# Reading a Nanobody Interface with an Anti-Sigma Factor Antagonist

A phenylalanine in a loop, flanked by small helical residues and two lysines, marks the binding site on this target, an anti-sigma factor antagonist from a Leptospiraceae bacterium. The binder is a nanobody of 112 residues.

Target sequence: MVEFEHINHPTHTIIALKGEVDLYGVGDLKKELMKYIEENKDSINSLAIDMSQLKYMDSSGIALMANLQKKVKAQGGKFYLLAVNEDIMNVLRLSALDSFFNIHESADALP

Starting nanobody: EVQLVESGGGLVQAGGSLRLSCVASGIDFKDSPNAWYRQPPGNERDWVATIYEDRTVYADSVKGRFTVSRDNAKNTLYLQMNSLEPEDTATYYCWDLFDEIWGQGTLVTVSS

The predicted pose of the binder on its target:
Amino acid sequence: MVEFEHINHPTHTIIALKGEVDLYGVGDLKKELMKYIEENKDSINSLAIDMSQLKYMDSSGIALMANLQKKVKAQGGKFYLLAVNEDIMNVLRLSALDSFFNIHESADALP
Amino acid sequence: EVQLVESGGGLVQAGGSLRLSCVASGIDFKDSPNAWYRQPPGNERDWVATIYEDRTVYADSVKGRFTVSRDNAKNTLYLQMNSLEPEDTATYYCWDLFDEIWGQGTLVTVSS
Repeated sequence: MVEFEHINHPTHTIIALKGEVDLYGVGDLKKELMKYIEENKDSINSLAIDMSQLKYMDSSGIALMANLQKKVKAQGGKFYLLAVNEDIMNVLRLSALDSFFNIHESADALP
Repeated sequence: EVQLVESGGGLVQAGGSLRLSCVASGIDFKDSPNAWYRQPPGNERDWVATIYEDRTVYADSVKGRFTVSRDNAKNTLYLQMNSLEPEDTATYYCWDLFDEIWGQGTLVTVSS
């Protein structure tokens, strides 16, 4: 089960994920996030996914993050992952995708 | 149906070259990160190279000798392997992130 919420920030759109992103929940999450990004495309200059409370993400979750990045970049925006824990970082490294994403420790570290 | 099919493997002498191909059907490579992996006999599958958004990244062991490229019109991923060494002997697999699929592999044997 995955939950998400918007976090107030003066210059970045931040969505925090909590729980687990896996095959069973990723479809609904994708639909919600893609709709949000499209409906707010004029106000989103950057989107950050805060993963500090995310317990688990498998390859389907990584694919979702990649597709979000694609959508945001197509609108002229920038995409970030925040607070990626070591287990998730290891999944990214095994695919050499840790450099594909813009990863930062927190919203305070964003440019 | 969605599948990746590798080809181009075979037996080659040390110092030689091979070009591997991976043809995709049912998906488009151009929108996805793609990678080559290899599994040496009796060992784990190791990452070799990744291509995305015109950027390429290589494992240290192959940097300077291998080149990954993609022909979007032919929906084909390539791995040009030069200066082959016996340690490059492995089954080589291609991989697509967005669709999370692997090919069946092509065997490369480098003899001394």

Every structure here, and every verdict on whether binding rises, falls or holds, is computed rather than measured. Numbering runs sequentially along each chain and follows no antibody scheme. Each variant is made from, and compared with, the best design so far, called the reference.

## 1. D31T/Y52H

Binder Asp31 in CDR1 has no steady contact, while Tyr52 in CDR2 packs against and hydrogen-bonds to target Ser99 and Phe100. Is binding better after D31T/Y52H, or not?

Prediction: Not better; about the same, so the reference stays. The pose shifts, with binder His52 and Thr50 bonding to the backbones of target Ala96 and Leu94, respectively. New contacts seem to offset those lost.

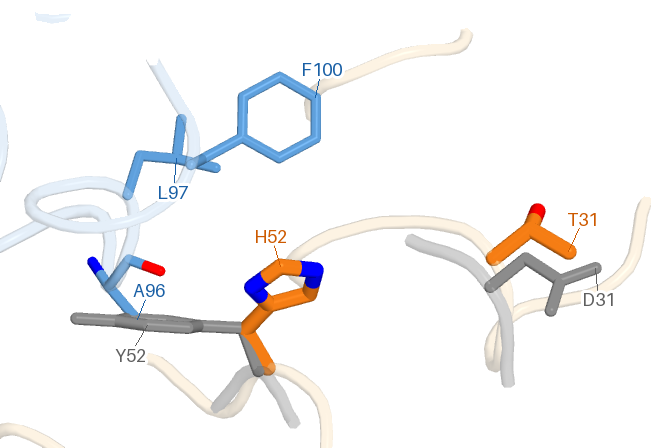
D31T/Y52H near target Ala96, Leu97 and Phe100, with the old binder laid onto the new pose, old side chains gray, new ones orange and target residues blue. Each close-up shows one of several predicted models, with close polar atoms joined by dashes; the text counts only contacts that most of the models share.

## 2. F98K

Binder Phe98 in CDR3 lies against target Ala66, Asn67 and Lys70 on a helix. Is binding impaired by F98K?

Prediction: Yes, impaired. No reliable pose emerges, but a positive charge beside target Lys70 is plausibly a poor replacement for nonpolar packing.

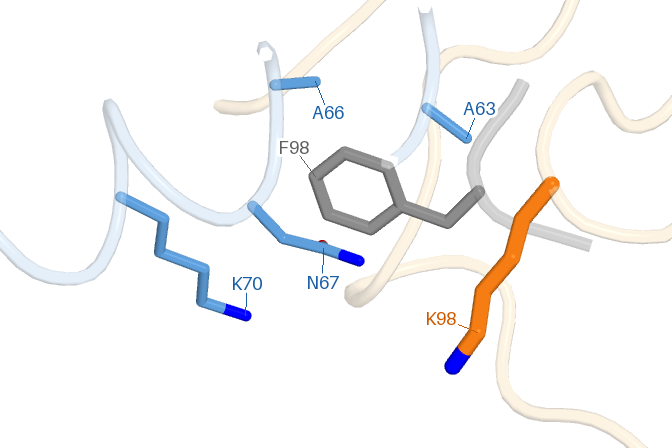
F98K beside target Ala63, Ala66, Asn67 and Lys70.

## 3. P33A

Binder Pro33 in CDR1 rests on target Leu97 and Phe100. Does P33A weaken or strengthen the association?

Prediction: It does neither. Ala33 keeps only the contact with target Phe100, which binder Leu97 now also reaches, perhaps compensating. Binder Glu53 loses its salt bridge to target Lys73.

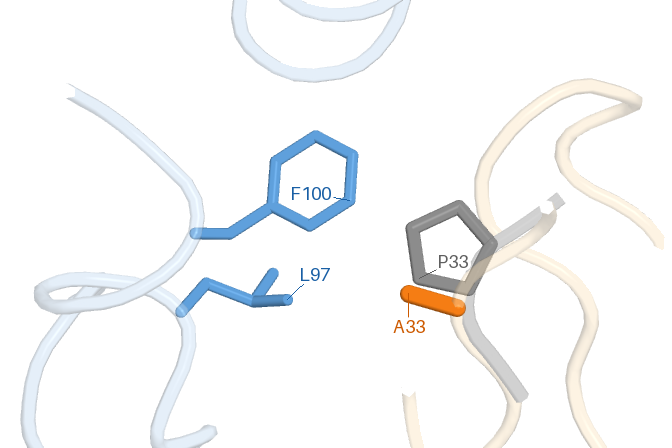
P33A beside target Leu97 and Phe100.

## 4. P33F/E53Q

Binder Pro33 meets target Leu97 and Phe100, and Glu53 in CDR2 pairs with target Lys73. Is binding diminished in the P33F/E53Q variant?

Prediction: No, it is undiminished, though no better. Phe33 keeps both partners, Gln53 has no steady contact, and framework Trp47 gains target Leu94 and Ser95. The salt bridge appears dispensable, or else compensated.

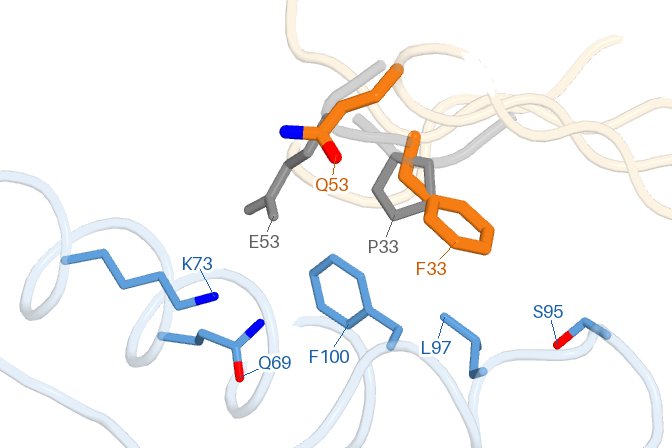
P33F/E53Q with target Lys73, Ser95, Leu97 and Phe100.

## 5. T50F/L97A/F98W

Binder Thr50 in CDR2 grazes target Ser95 and Ala96. In CDR3, Leu97 touches target Ala66 and Leu97, and Phe98 lies along the target helix. In the model, does T50F/L97A/F98W tighten or loosen the complex?

Prediction: It loosens the complex, leaving the pose uncertain. Crowding by the larger rings or packing lost with alanine could each be responsible.

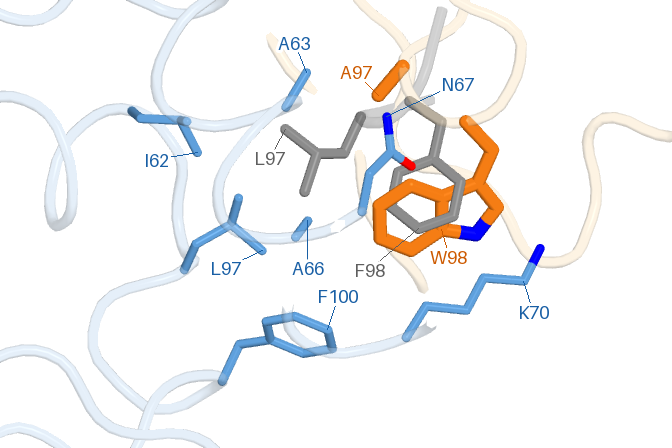
L97A/F98W with target Ala66, Asn67, Lys70 and Leu97.

## 6. T50L/W95Y/F98M

Binder Thr50 and Trp95 only brush the target loop, whereas Phe98 covers target Ala66, Asn67 and Lys70. Does T50L/W95Y/F98M hurt binding?

Prediction: Yes, it hurts. With three substitutions and no dependable pose, the cause cannot be assigned.

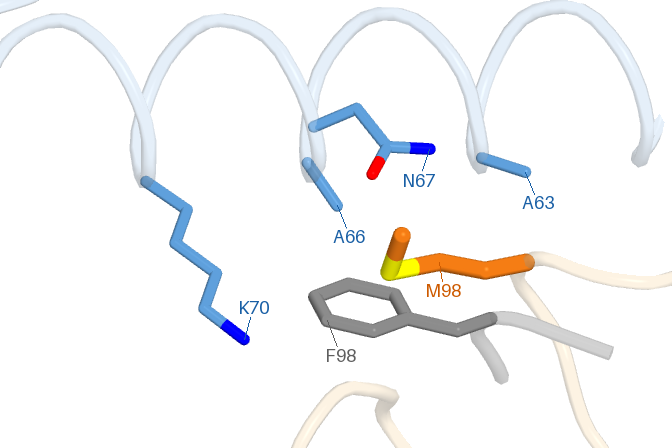
F98M beside target Ala63, Ala66, Asn67 and Lys70.

## 7. E53V

Binder Glu53 forms a salt bridge with target Lys73. Is binding better after E53V, or not?

Prediction: It is worse, and the pose is unresolved. Earlier variants lose this bridge without penalty, so the cause may be valine itself, a branched, nonpolar residue at a position that may prefer a polar one.

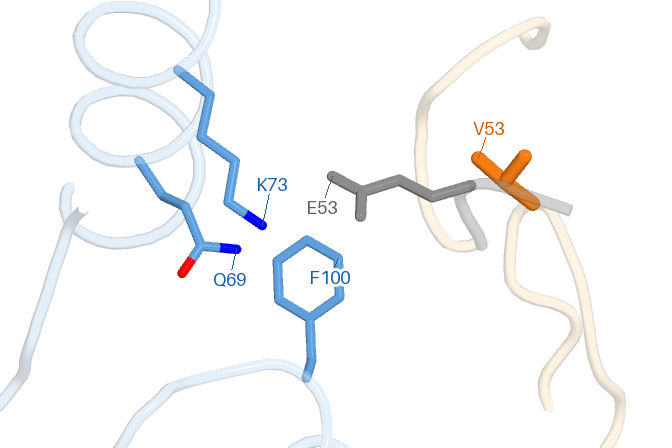
E53V near target Gln69, Lys73 and Phe100.

## 8. F98L

The ring of binder Phe98 contacts target Ala66, Asn67 and Lys70. Is binding impaired by F98L?

Prediction: Not at all; it is enhanced, and this variant becomes the reference. Leu98 keeps those partners and adds a hydrogen bond from its backbone to target Asn67, while binder Leu97 gains target Ile62. The smaller hydrophobic side chain probably lets CDR3 settle closer to the helix.

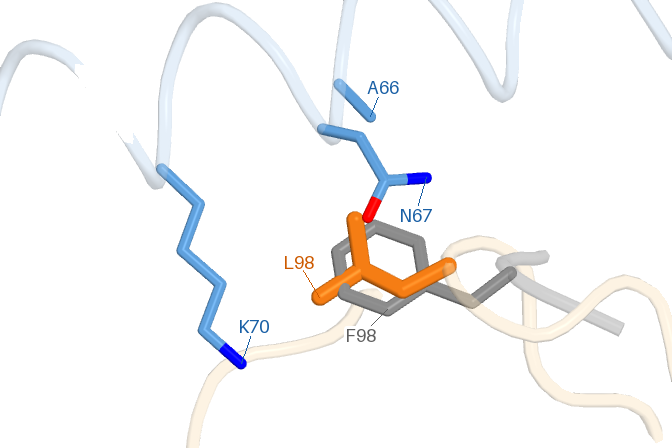
F98L beside target Ala66, Asn67 and Lys70.

## 9. S32E/R55K/E100Q

Binder Ser32 in CDR1 has no steady partner, Arg55 in CDR2 skims target Ser99, and Glu100 in CDR3 rests on target Ser60 and Ala63. Does S32E/R55K/E100Q weaken or strengthen the association?

Prediction: It strengthens it, and all three substitutions carry forward. Glu32 reaches target Lys70, and Gln100 adds a hydrogen bond to the backbone of target Ser60. Either could explain the gain. Lys55 has no lasting contact, and binder Tyr52 loses its bond to target Ser99.

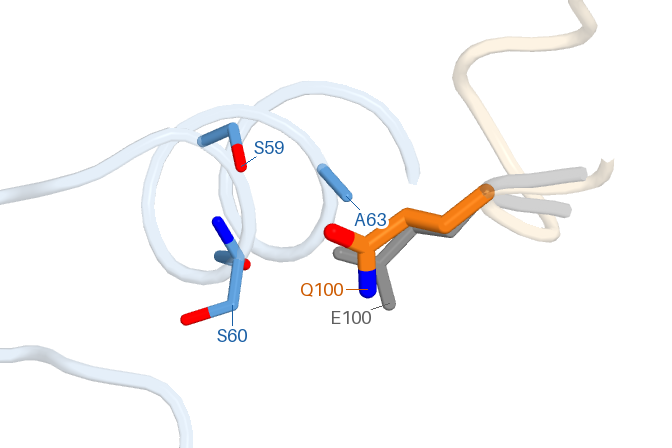
E100Q beside target Ser59, Ser60 and Ala63.

## 10. D28I/K30E

Neither Asp28 nor Lys30, both in the binder's CDR1, touches the target consistently. Is binding diminished in the D28I/K30E variant?

Prediction: No; it is enhanced, and both substitutions join the reference. Glu30 forms a salt bridge with target Lys70, while Ile28 finds no steady partner. The charge reversal is a plausible reason, although it is not tested alone.

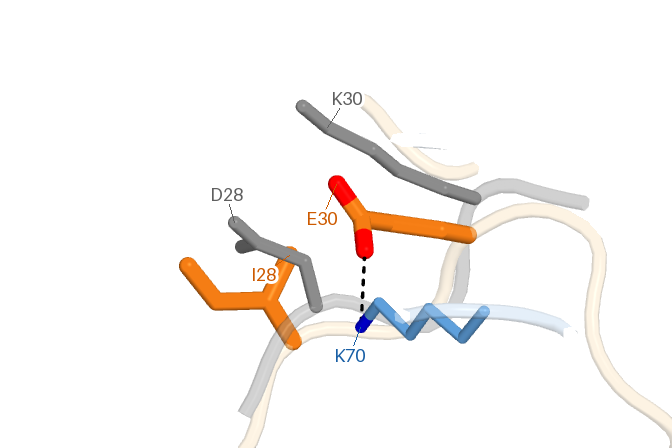
D28I/K30E with target Lys70.

## 11. P33S/L98F

Binder Pro33 sits on target Leu97 and Phe100. Binder Leu98 touches target Ala66 and Asn67, bonding to the latter through its backbone. In the model, does P33S/L98F tighten or loosen the complex?

Prediction: It loosens the complex greatly, and no trustworthy pose remains. L98F undoes an earlier gain, and a polar serine may also suit the hydrophobic loop residues poorly.

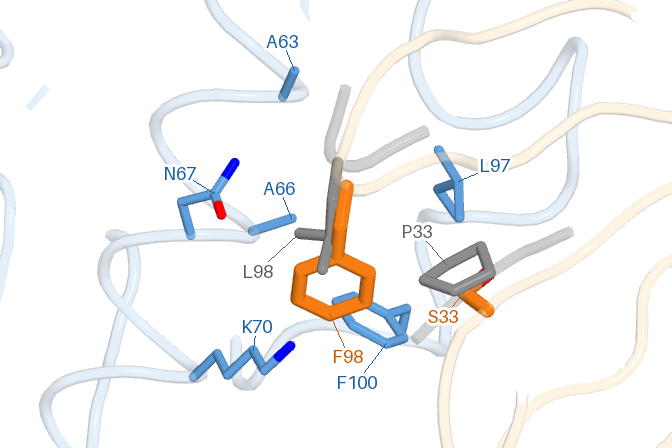
P33S/L98F with target Ala66, Asn67, Leu97 and Phe100.

## 12. L97F/Q100W

Binder Leu97 contacts target Ile62, Ala63, Ala66 and Leu97. Binder Gln100 hydrogen-bonds to target Ser59 and the Ser60 backbone. Does L97F/Q100W hurt binding?

Prediction: Yes, badly. Phe97 reaches target Phe100 and Phe101. Trp100 keeps the bond to target Ser59 but trades Ser60 and Ala63 for Ile62, and binder Glu30 loses its salt bridge. These contacts do not readily explain so large a drop, though two bulkier residues together may strain CDR3.

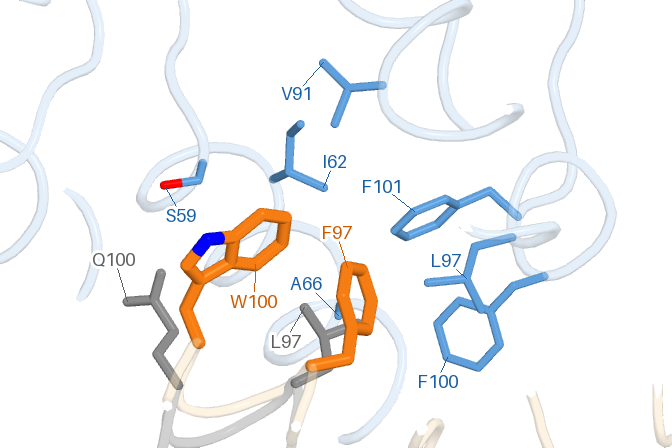
L97F/Q100W with target Ser59, Ile62, Leu97, Phe100 and Phe101.

## 13. T50Y/Y52F

Binder Thr50 now bonds to the backbone of target Ser95, and Tyr52 leans on target Phe100. Is binding better after T50Y/Y52F, or not?

Prediction: It is far worse, with no credible pose. Tyrosine may be too large at position 50, in keeping with variants 5 and 6, but the hydroxyl lost at position 52 could also matter.

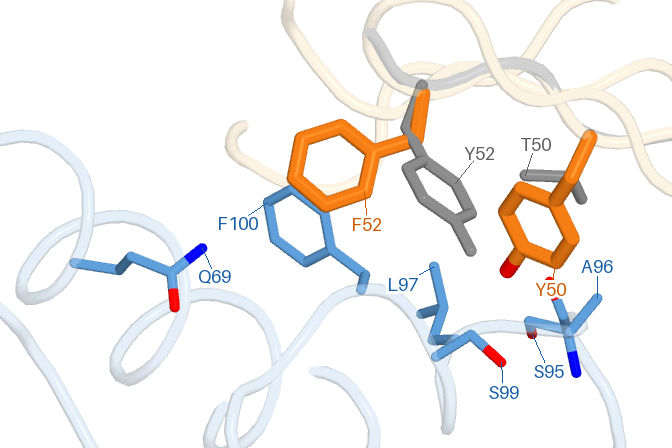
T50Y/Y52F laid onto the earlier design's pose, near target Ser95, Ala96, Ser99 and Phe100.

## 14. Y52D/L97P

Binder Tyr52 meets target Phe100, while binder Leu97 spans the target helix and target Leu97. Is binding impaired by Y52D/L97P?

Prediction: Yes, severely, and the binder cannot be placed with confidence. Aspartate would bring charge to a nonpolar patch, and proline may distort CDR3.

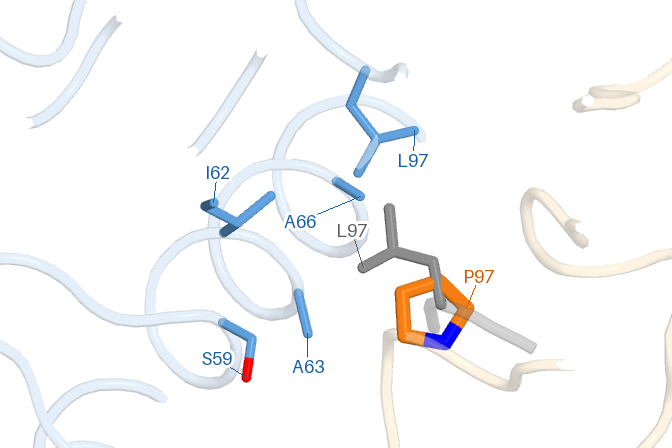
L97P near target Ile62, Ala63, Ala66 and Leu97.

## 15. L97W/D99N

Binder Leu97 touches target Ile62, Ala63, Ala66 and Leu97, while Asp99 in CDR3 has no steady contact. Does L97W/D99N weaken or strengthen the association?

Prediction: It strengthens it, and the variant becomes the reference. Trp97 keeps target Ile62 and Leu97 and exchanges the alanines for Ser59 and Ser95. Binder Tyr52 gains target Leu97, and binder Leu98 regains target Lys70.

This packing may outweigh the loss of the binder's Glu30 salt bridge and of hydrogen bonds from Thr50 to target Ser95 and Gln100 to target Ser59. Asn99 has no steady partner, but removing a charge could contribute.

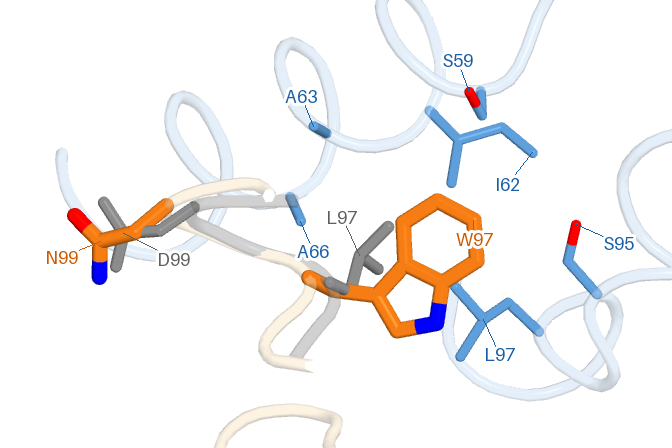
L97W/D99N with target Ser59, Ile62, Ser95 and Leu97.

## 16. Y52A

Binder Tyr52 packs against target Leu97 and Phe100. Is binding diminished in the Y52A variant?

Prediction: Yes, diminished, so tyrosine stays. Ala52 retains only target Phe100. Binder Glu53 also reaches that residue and Lys55 bonds to the backbone of target Ser99, but these contacts apparently cannot replace the ring.

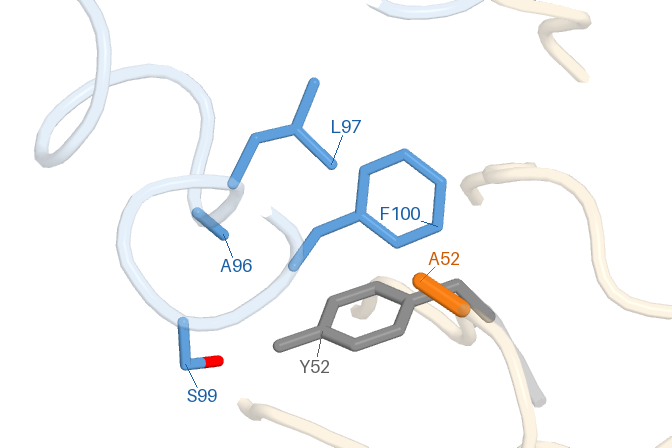
Y52A near target Ala96, Leu97, Ser99 and Phe100.

## What the target wants

The best design is variant 15, which carries D28I/K30E/S32E/R55K/L97W/F98L/D99N/E100Q. It is predicted to bind far better than the start, with a confidently modelled interface.

Final sequence: EVQLVESGGGLVQAGGSLRLSCVASGIIFEDEPNAWYRQPPGNERDWVATIYEDKTVYADSVKGRFTVSRDNAKNTLYLQMNSLEPEDTATYYCWDWLNQIWGQGTLVTVSS

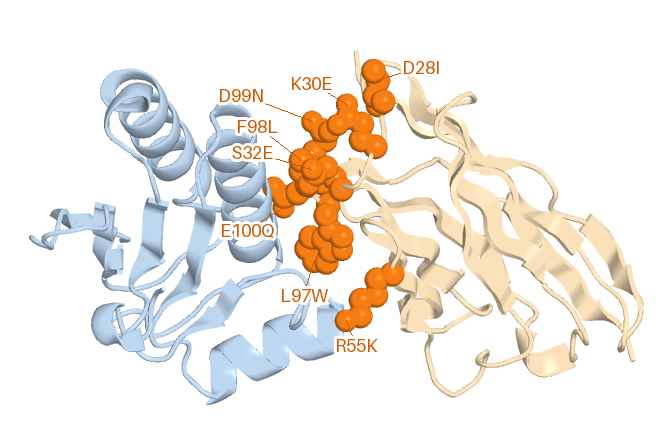
The final complex, with the target pale blue, the binder pale orange and side chains that differ from the start as orange spheres.

Along the target's helical face, the predictions favor a closely fitted CDR3. Leucine at binder position 98, against target Ala66, Asn67 and Lys70, is the only gain isolated by a single substitution. Tryptophan at 97, spanning target Ile62 and Leu97, and glutamine at 100, beside target Ser60 and Ala63, are favored in combination with other changes. So are acidic CDR1 residues near target Lys70, although no salt bridge persists in the final model.

At the target loop, the predictions favor nonpolar cover for Leu97 and Phe100, supplied by the ring of binder Tyr52 and by Pro33, where alanine or phenylalanine also appears tolerable. Binder Trp47, Thr50 and Val57 surround target Ala96.

The predictions disfavor lysine or a return to phenylalanine at binder position 98, valine at 53 and alanine at 52. Larger residues at 50, serine at 33, aspartate at 52, alanine or proline at 97, and the Phe97/Trp100 pair are also suspect, though each is seen only in a variant with several substitutions.